Scientist: The target is archaeal elongation factor 1-beta: MATVGVIIQVVPGSPDADFDKISEECSKLIKAFAETERVDVKLEPMAFGLKAIKLLFLMEEEKGDLEPLEEQLKKVEGVQNAETIDVRRTIG

The starting nanobody, numbered sequentially, is: QVQLQESGGGLVQAGGSLRLSCAASGSISSIYLMGWYRQAPGKQREFVAISFGSIPEYAGSVKGRFTISRDNAKNTVYLQMNSLEPEDTAVYYCNVLDSGGDYWGQGTQVTVSA

Predicted starting complex, target first:
């Protein structure tokens, strides 16, 4: 069974967004989807005072398509967009 | 770009320990992953351990004996290798995934004698 590392970028709709709350809600959805207890969160500056929320997690490759997860994340209050920006296997 | 400096390799007796270090420097933006791969003579490069964000993952053959850790202030990843076996003999390569690119170190030799 292969494990993959996934990076999802979540973009809040406002610089005044509650990043902690959004991060918590997105992490909860990811934990359920990937069946993991661990999600790492990084805030990174974007243009115009906005910040991107980068969510890093591991999951089994066989869980496959991330599109349903992306759609769930887009429905979180305050989220403008959610997009998978990287997927990498633990084998190099 | 990003430069990686590996250290800590060497010759050790079976049952011994070594600690590898890899320091990343240069045009670092946001490090997503730091980790270690190894290549023994005549074999393909194989995964050893990564820190994906703060989340560690290990190859089955090293789990329980090796520990990965990071010092984020120094952009440095460590691999503590305990209970070393001759089969651990290899060149160990540092890997860093930064938002600006995927980087590999030059490798450091680890030799475990019986």
């Amino acid at each position: 069974m292969a494990t993959v590392g996934v990076i999802i970028q979540v973009v809040p709709g406002s610089p005044d967004a509650d990043f902690d709350k959004i991060s918590e809600e997105c992490s909860k959805l990811i934990k359920a989807f990937a069946e993991t207890e661990r999600v790492d969160v990084k805030l990174e500056p974007m243009a115009f005072g906005l910040k991107a929320i980068k969510l890093l997690f591991l999951m089994e490759e066989e869980k496959g398509d991330l599109e349903p997860l992306e759609e769930q994340l887009k429905k979180v209050e305050g989220v403008q967009n959610a997009e998978t920006i990287d997927v990498r296997r633990t084998i190099g | 770009q990003v430069q990686l400096q590996e250290s800590g390799g060497g010759l050790v007796q079976a049952g011994g320990s070594l600690r590898l270090s890899c320091a990343a420097s240069g045009s670092i933006s946001s490090i997503y992953l730091m980790g270690w791969y190894r290549q023994a003579p005549g074999k393909q490069r194989e995964f050893v351990a990564i820190s994906f964000g703060s989340i560690p993952e290990y190859a089955g053959s090293v789990k329980g004996r090796f520990t990965i850790s990071r010092d984020n202030a120094k952009n440095t990843v460590y691999l503590q290798m305990n209970s070393l076996e001759p089969e651990d003999t290899a060149v160990y390569y540092c890997n860093v995934l930064d938002s600006g690119g995927d980087y590999w170190g030059q490798g450091t030799q680890v030799t475990v004698s019986a």

Colleague: All structures here, and all verdicts on whether binding rises, falls or holds, are computed rather than measured.

Scientist: What does L97F do? The binder's Leu97, in CDR3, rests against the target's Arg88.

Colleague: It ranks about the same, so the baseline stays. The ring also reaches the target's Asp86, but binder Tyr32 and Ser54 lose contacts, perhaps cancelling the gain.

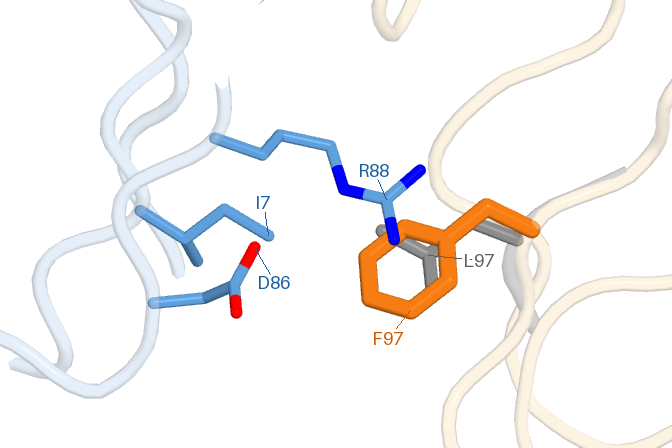
L97F near target Ile7, Asp86 and Arg88, with the old side chain gray, the new one orange and target residues blue. The close-ups each come from a single predicted structure, whose polar contacts are dashed; a bond that most other predictions lack is treated as absent in the text.

Scientist: And S54T, in CDR2? Ser54 hydrogen-bonds to the target's Asp40, and through its backbone to Arg38 and Asp40.

Colleague: That is predicted to be harmless, but isn't adopted. Threonine keeps the hydroxyl and those bonds, and its added contact with Asp40 seems to matter little.

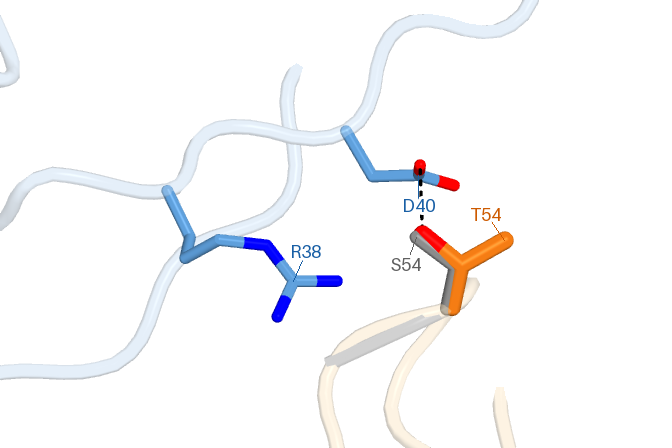
S54T beside target Arg38 and Asp40.

Scientist: What about E57N with S99A? Glu57, in CDR2, touches the target's Leu58, while Ser99, in CDR3, has no steady partner.

Colleague: Computed binding goes up, making this the baseline. Asn57 keeps Leu58 and hydrogen-bonds to the target's Thr90, while Ala99 makes no lasting contact. A neutral amide may suit a greasy neighbor better than a charge, though neither substitution is tested alone.

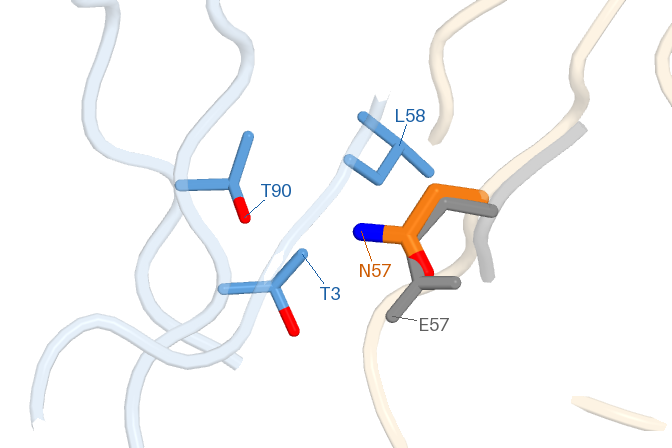
E57N with target Thr3, Leu58 and Thr90.

Scientist: How does L97Q fare, replacing the leucine against target Arg88?

Colleague: It ranks worse and is dropped. Glutamine hydrogen-bonds to Arg88, but binder Ser30 and Tyr32 lose hold of the target's Glu44, and Tyr32 of Lys42. The new bond apparently can't repay the lost packing.

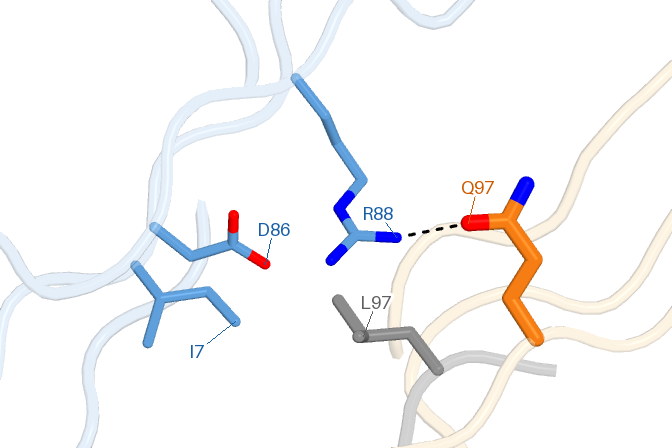
L97Q near target Ile7, Asp86 and Arg88.

Scientist: Take L33V with F52A. Leu33, in CDR1, grazes the target's Arg88. Phe52, in CDR2, covers its strand residues Gly5, Val6, Ile7, Leu56, Phe57 and Leu58.

Colleague: The pair is predicted to be very harmful, so the baseline holds. No reliable binding arrangement emerges. Stripping the ring from that hydrophobic patch is the likelier cause, though L33V may contribute.

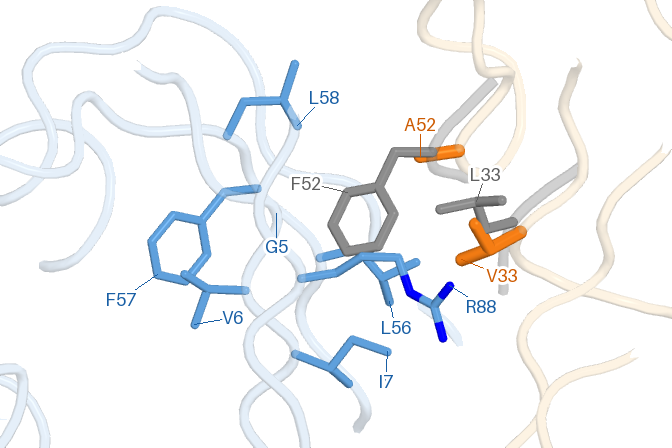
F52A and L33V, overlaid on the earlier pose, with target Gly5 to Ile7, Leu56 to Leu58 and Arg88.

Scientist: And F52W, over that same patch?

Colleague: It is predicted to boost binding and is carried forward. Tryptophan keeps the patch, reaches the target's Arg88 and hydrogen-bonds to the backbone of Val6 and Phe57. Binder Ile55 gains target Val39, though Asn57 loses its bond to Thr90. A broader ring with an NH donor probably suits a greasy surface with accessible backbone.

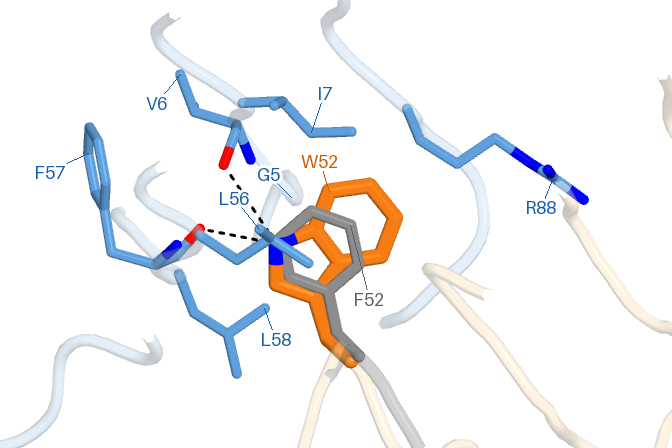
F52W against target Gly5 to Ile7, Leu56 to Leu58 and Arg88.

Scientist: What happens with W52T and L97D? Trp52 has those contacts, and Leu97 now only brushes the target's Asp86 and Arg88.

Colleague: Computed binding drops sharply, and the variant is discarded. Its placement is uncertain. Threonine is probably too small for the patch, and aspartate may repel Asp86.

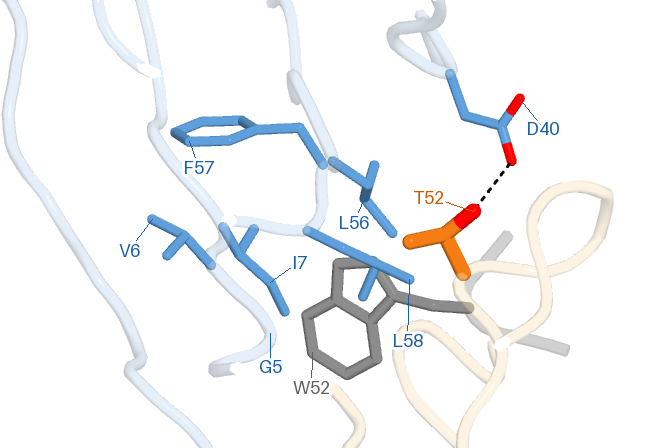
W52T with target Gly5 to Ile7, Asp40 and Leu56 to Leu58.

Scientist: Consider I50L with N95Y. Ile50, in CDR2, meets the target's Ile91, and Asn95, in CDR3, hydrogen-bonds to its Arg88.

Colleague: This ranks far worse, leaving the baseline unchanged. Leu50 meets the target's Thr90 instead, Tyr95 hardly reaches Arg88, and binder Asp102 loses its salt bridge to that arginine. The bulky ring may disrupt this polar cluster, but I50L could share the blame.

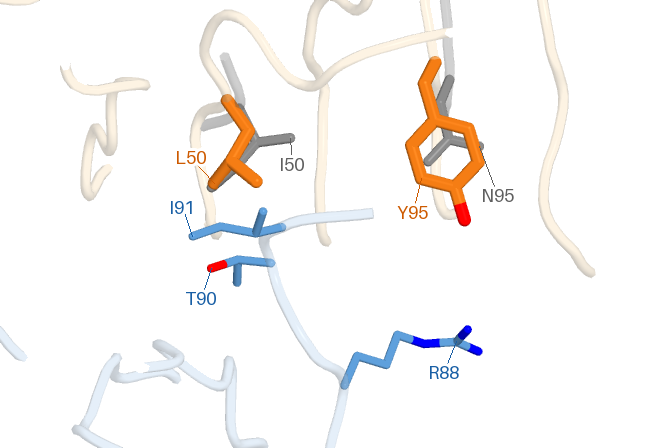
I50L and N95Y near target Arg88, Thr90 and Ile91.

Scientist: What of S30K with N57F? Ser30, in CDR1, hydrogen-bonds to the target's Glu44. Asn57 touches its Leu58 and here bonds to the Ile91 backbone.

Colleague: Together they are predicted to impair binding severely, and neither is kept. The complex can't be modelled with confidence. Lysine might complement Glu44 in charge yet be too long, or phenylalanine might crowd its site.

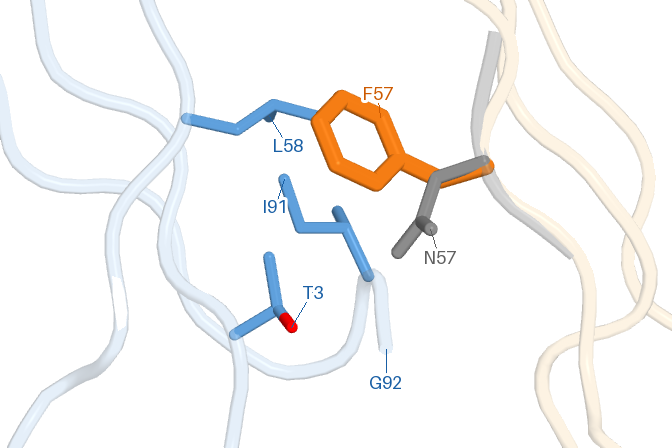
N57F, overlaid on the earlier pose, with target Thr3, Leu58, Ile91 and Gly92.

Scientist: And I55R with L97S? Ile55, in CDR2, nestles among the target's Arg38, Val39, Asp40 and Leu58, while Leu97 skims Asp86 and Arg88.

Colleague: Computed binding falls steeply, so the baseline stands. There is no trustworthy structure to inspect. Arginine may lose isoleucine's compact fit and repel Arg38, while serine offers little surface.

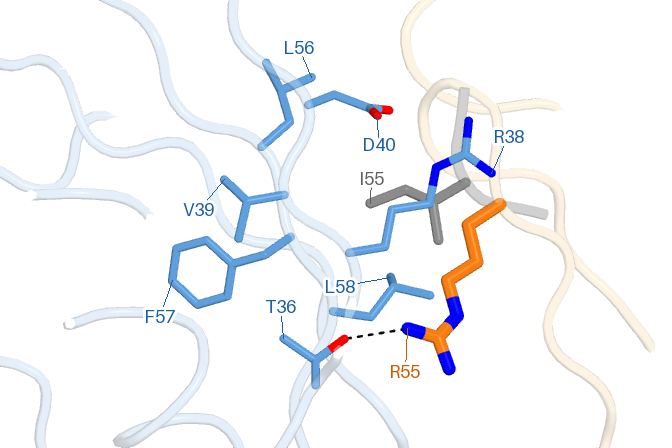
I55R with target Thr36, Arg38 to Asp40 and Leu56 to Leu58.

Scientist: How about L97Y with D98T? Leu97 has those light contacts, and neighboring Asp98 has no stable one with the target.

Colleague: The pair is predicted to be helpful and becomes the baseline. Tyr97 lies against the target's Asp86 and Arg88 and hydrogen-bonds to Asp86, which phenylalanine's side chain cannot do. That plausibly explains the gain, although Thr98, still without a partner, could act through charge or loop shape.

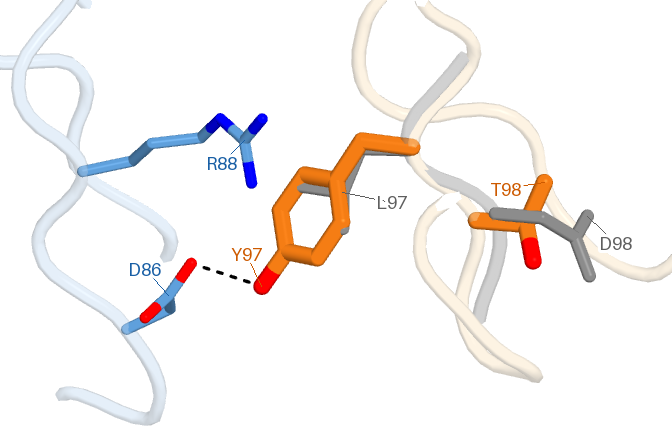
L97Y and D98T with target Asp86 and Arg88.

Scientist: Suppose W52F and Y97L restore the starting residues. Trp52 bonds to the target's Val6 and Phe57 backbone, and Tyr97 to its Asp86.

Colleague: That variant ranks much worse and is set aside. Those bonds vanish, as do binder Tyr37's bond to the target's Thr90 backbone and Ile55's contact with Val39, though Asn57 regains Thr90. This suggests that D98T alone can't sustain the gains.

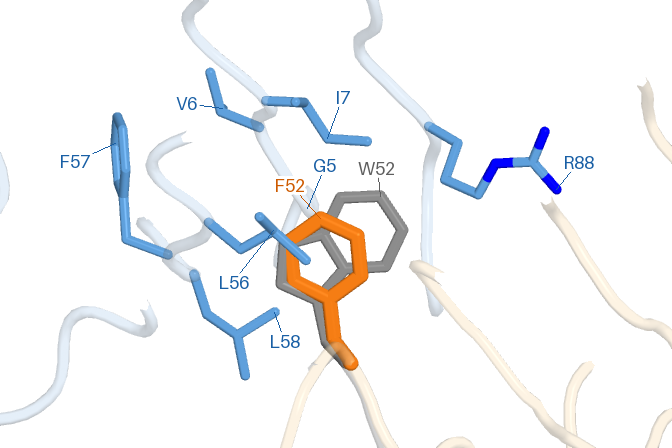
W52F with target Gly5 to Ile7, Leu56 to Leu58 and Arg88.

Scientist: What does D102S do? Asp102, in CDR3, forms the salt bridge with target Arg88.

Colleague: It is predicted to diminish binding, so aspartate stays. Serine scarcely contacts Arg88. Binder Ser54 also loses its bond to target Arg38, while Ile55 picks up Asp40. The missing negative charge is the likely cost.

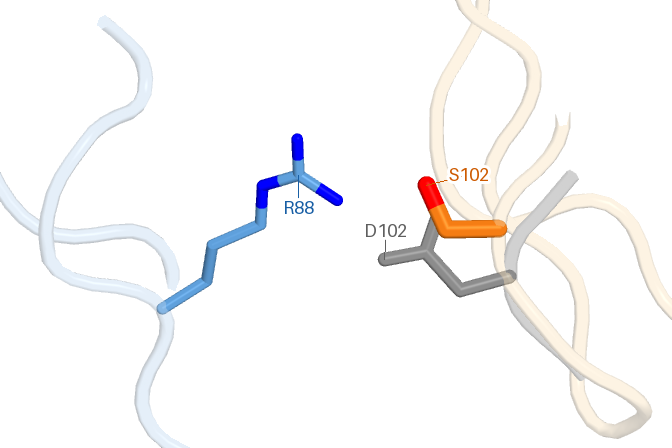
D102S beside target Arg88.

Scientist: And I31V, in CDR1? The backbone of Ile31 hydrogen-bonds to the target's Lys42.

Colleague: Computed binding is essentially unchanged, and so is the baseline. Val31 only grazes Lys42, while binder Ile55 gains target Asp40. Neither that bond nor isoleucine's extra carbon seems essential.

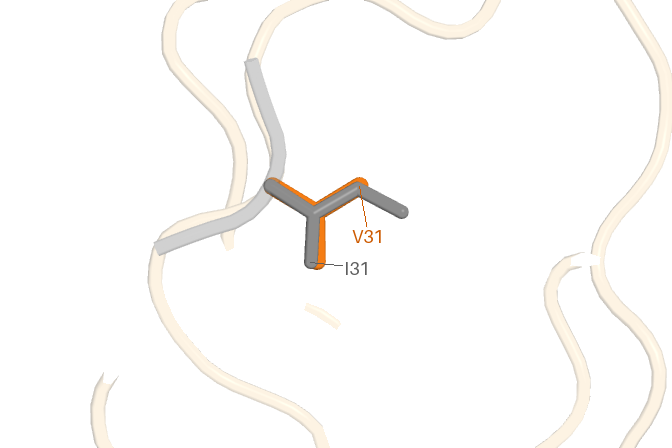
I31V, with no target residue close enough to be drawn.

Scientist: What about N57Y with N95G? Asn57 touches the target's Leu58, and Asn95 hydrogen-bonds to its Arg88.

Colleague: They are predicted to be very harmful and aren't retained. No dependable fit is found. Glycine gives up the bonding side chain, and tyrosine may crowd position 57, but their effects can't be separated.

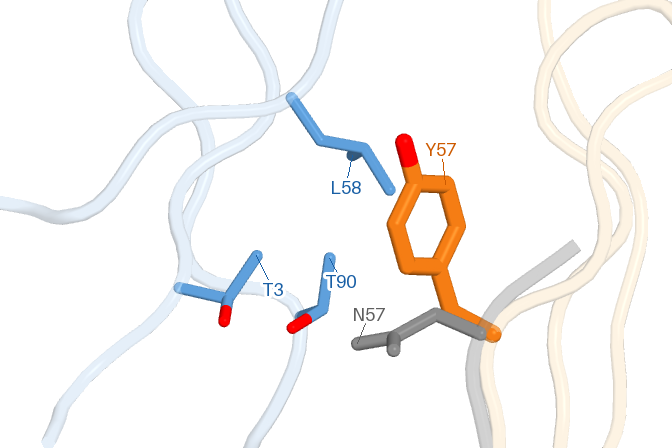
N57Y, overlaid on the earlier pose, with target Thr3, Leu58 and Thr90.

Scientist: And G53Q with Y97W? Gly53, in CDR2, sits just within reach of the target's Asp40, Lys42 and Leu56, while Tyr97 engages Asp86 and Arg88.

Colleague: Computed binding goes far down, and the baseline remains. With the docking unresolved, contacts can't explain it. Position 53 may have no room for glutamine, and tryptophan lacks tyrosine's hydroxyl.

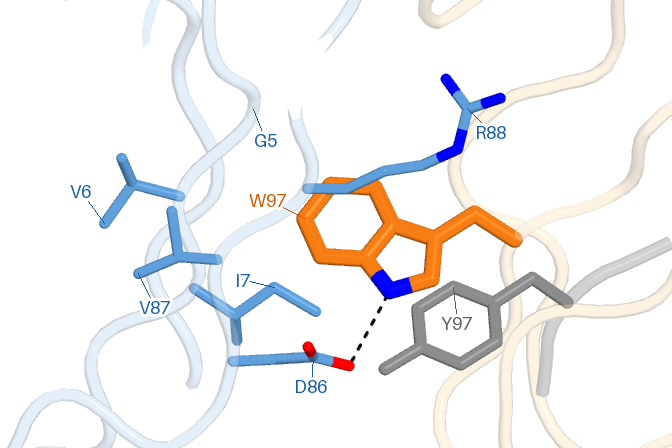
Y97W with target Gly5 to Ile7 and Asp86 to Arg88.

Scientist: Which design comes out best, then?

Colleague: The one carrying F52W, E57N, L97Y, D98T and S99A. It ranks far better than the start, with a confidently predicted interface: QVQLQESGGGLVQAGGSLRLSCAASGSISSIYLMGWYRQAPGKQREFVAISWGSIPNYAGSVKGRFTISRDNAKNTVYLQMNSLEPEDTAVYYCNVYTAGGDYWGQGTQVTVSA

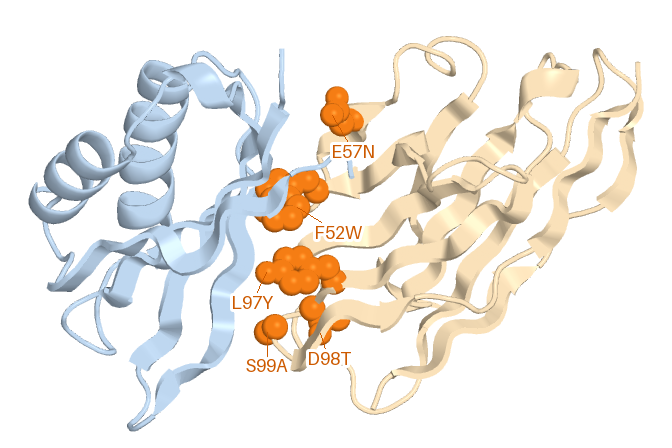
The final complex, with the target pale blue, the binder pale orange and the changed side chains as orange spheres.

Scientist: What does this target want from a binder?

Colleague: The predictions favor a large aromatic at binder position 52, preferably tryptophan, covering the target's strands around Ile7 and Leu56 and bonding to their backbone. They favor surrounding target Arg88 with the binder's acidic Asp102, polar Asn95 and Tyr97, whose hydroxyl can reach Asp86.

Serine or threonine suits binder position 54, facing target Asp40, with hydrophobic Ile55 and compact Asn57 against Leu58. Binder Ser30 and Tyr32 hold target Glu44 and Lys54, and framework Tyr37 and Phe47 meet Thr90 and Ile91, though these are little tested or untested.

The predictions argue against glutamine at binder position 97 and against losing the charge at 102. On evidence from paired substitutions only, they also disfavor small residues at 52, rings at 57, arginine at 55, and replacing Gly53 or Asn95.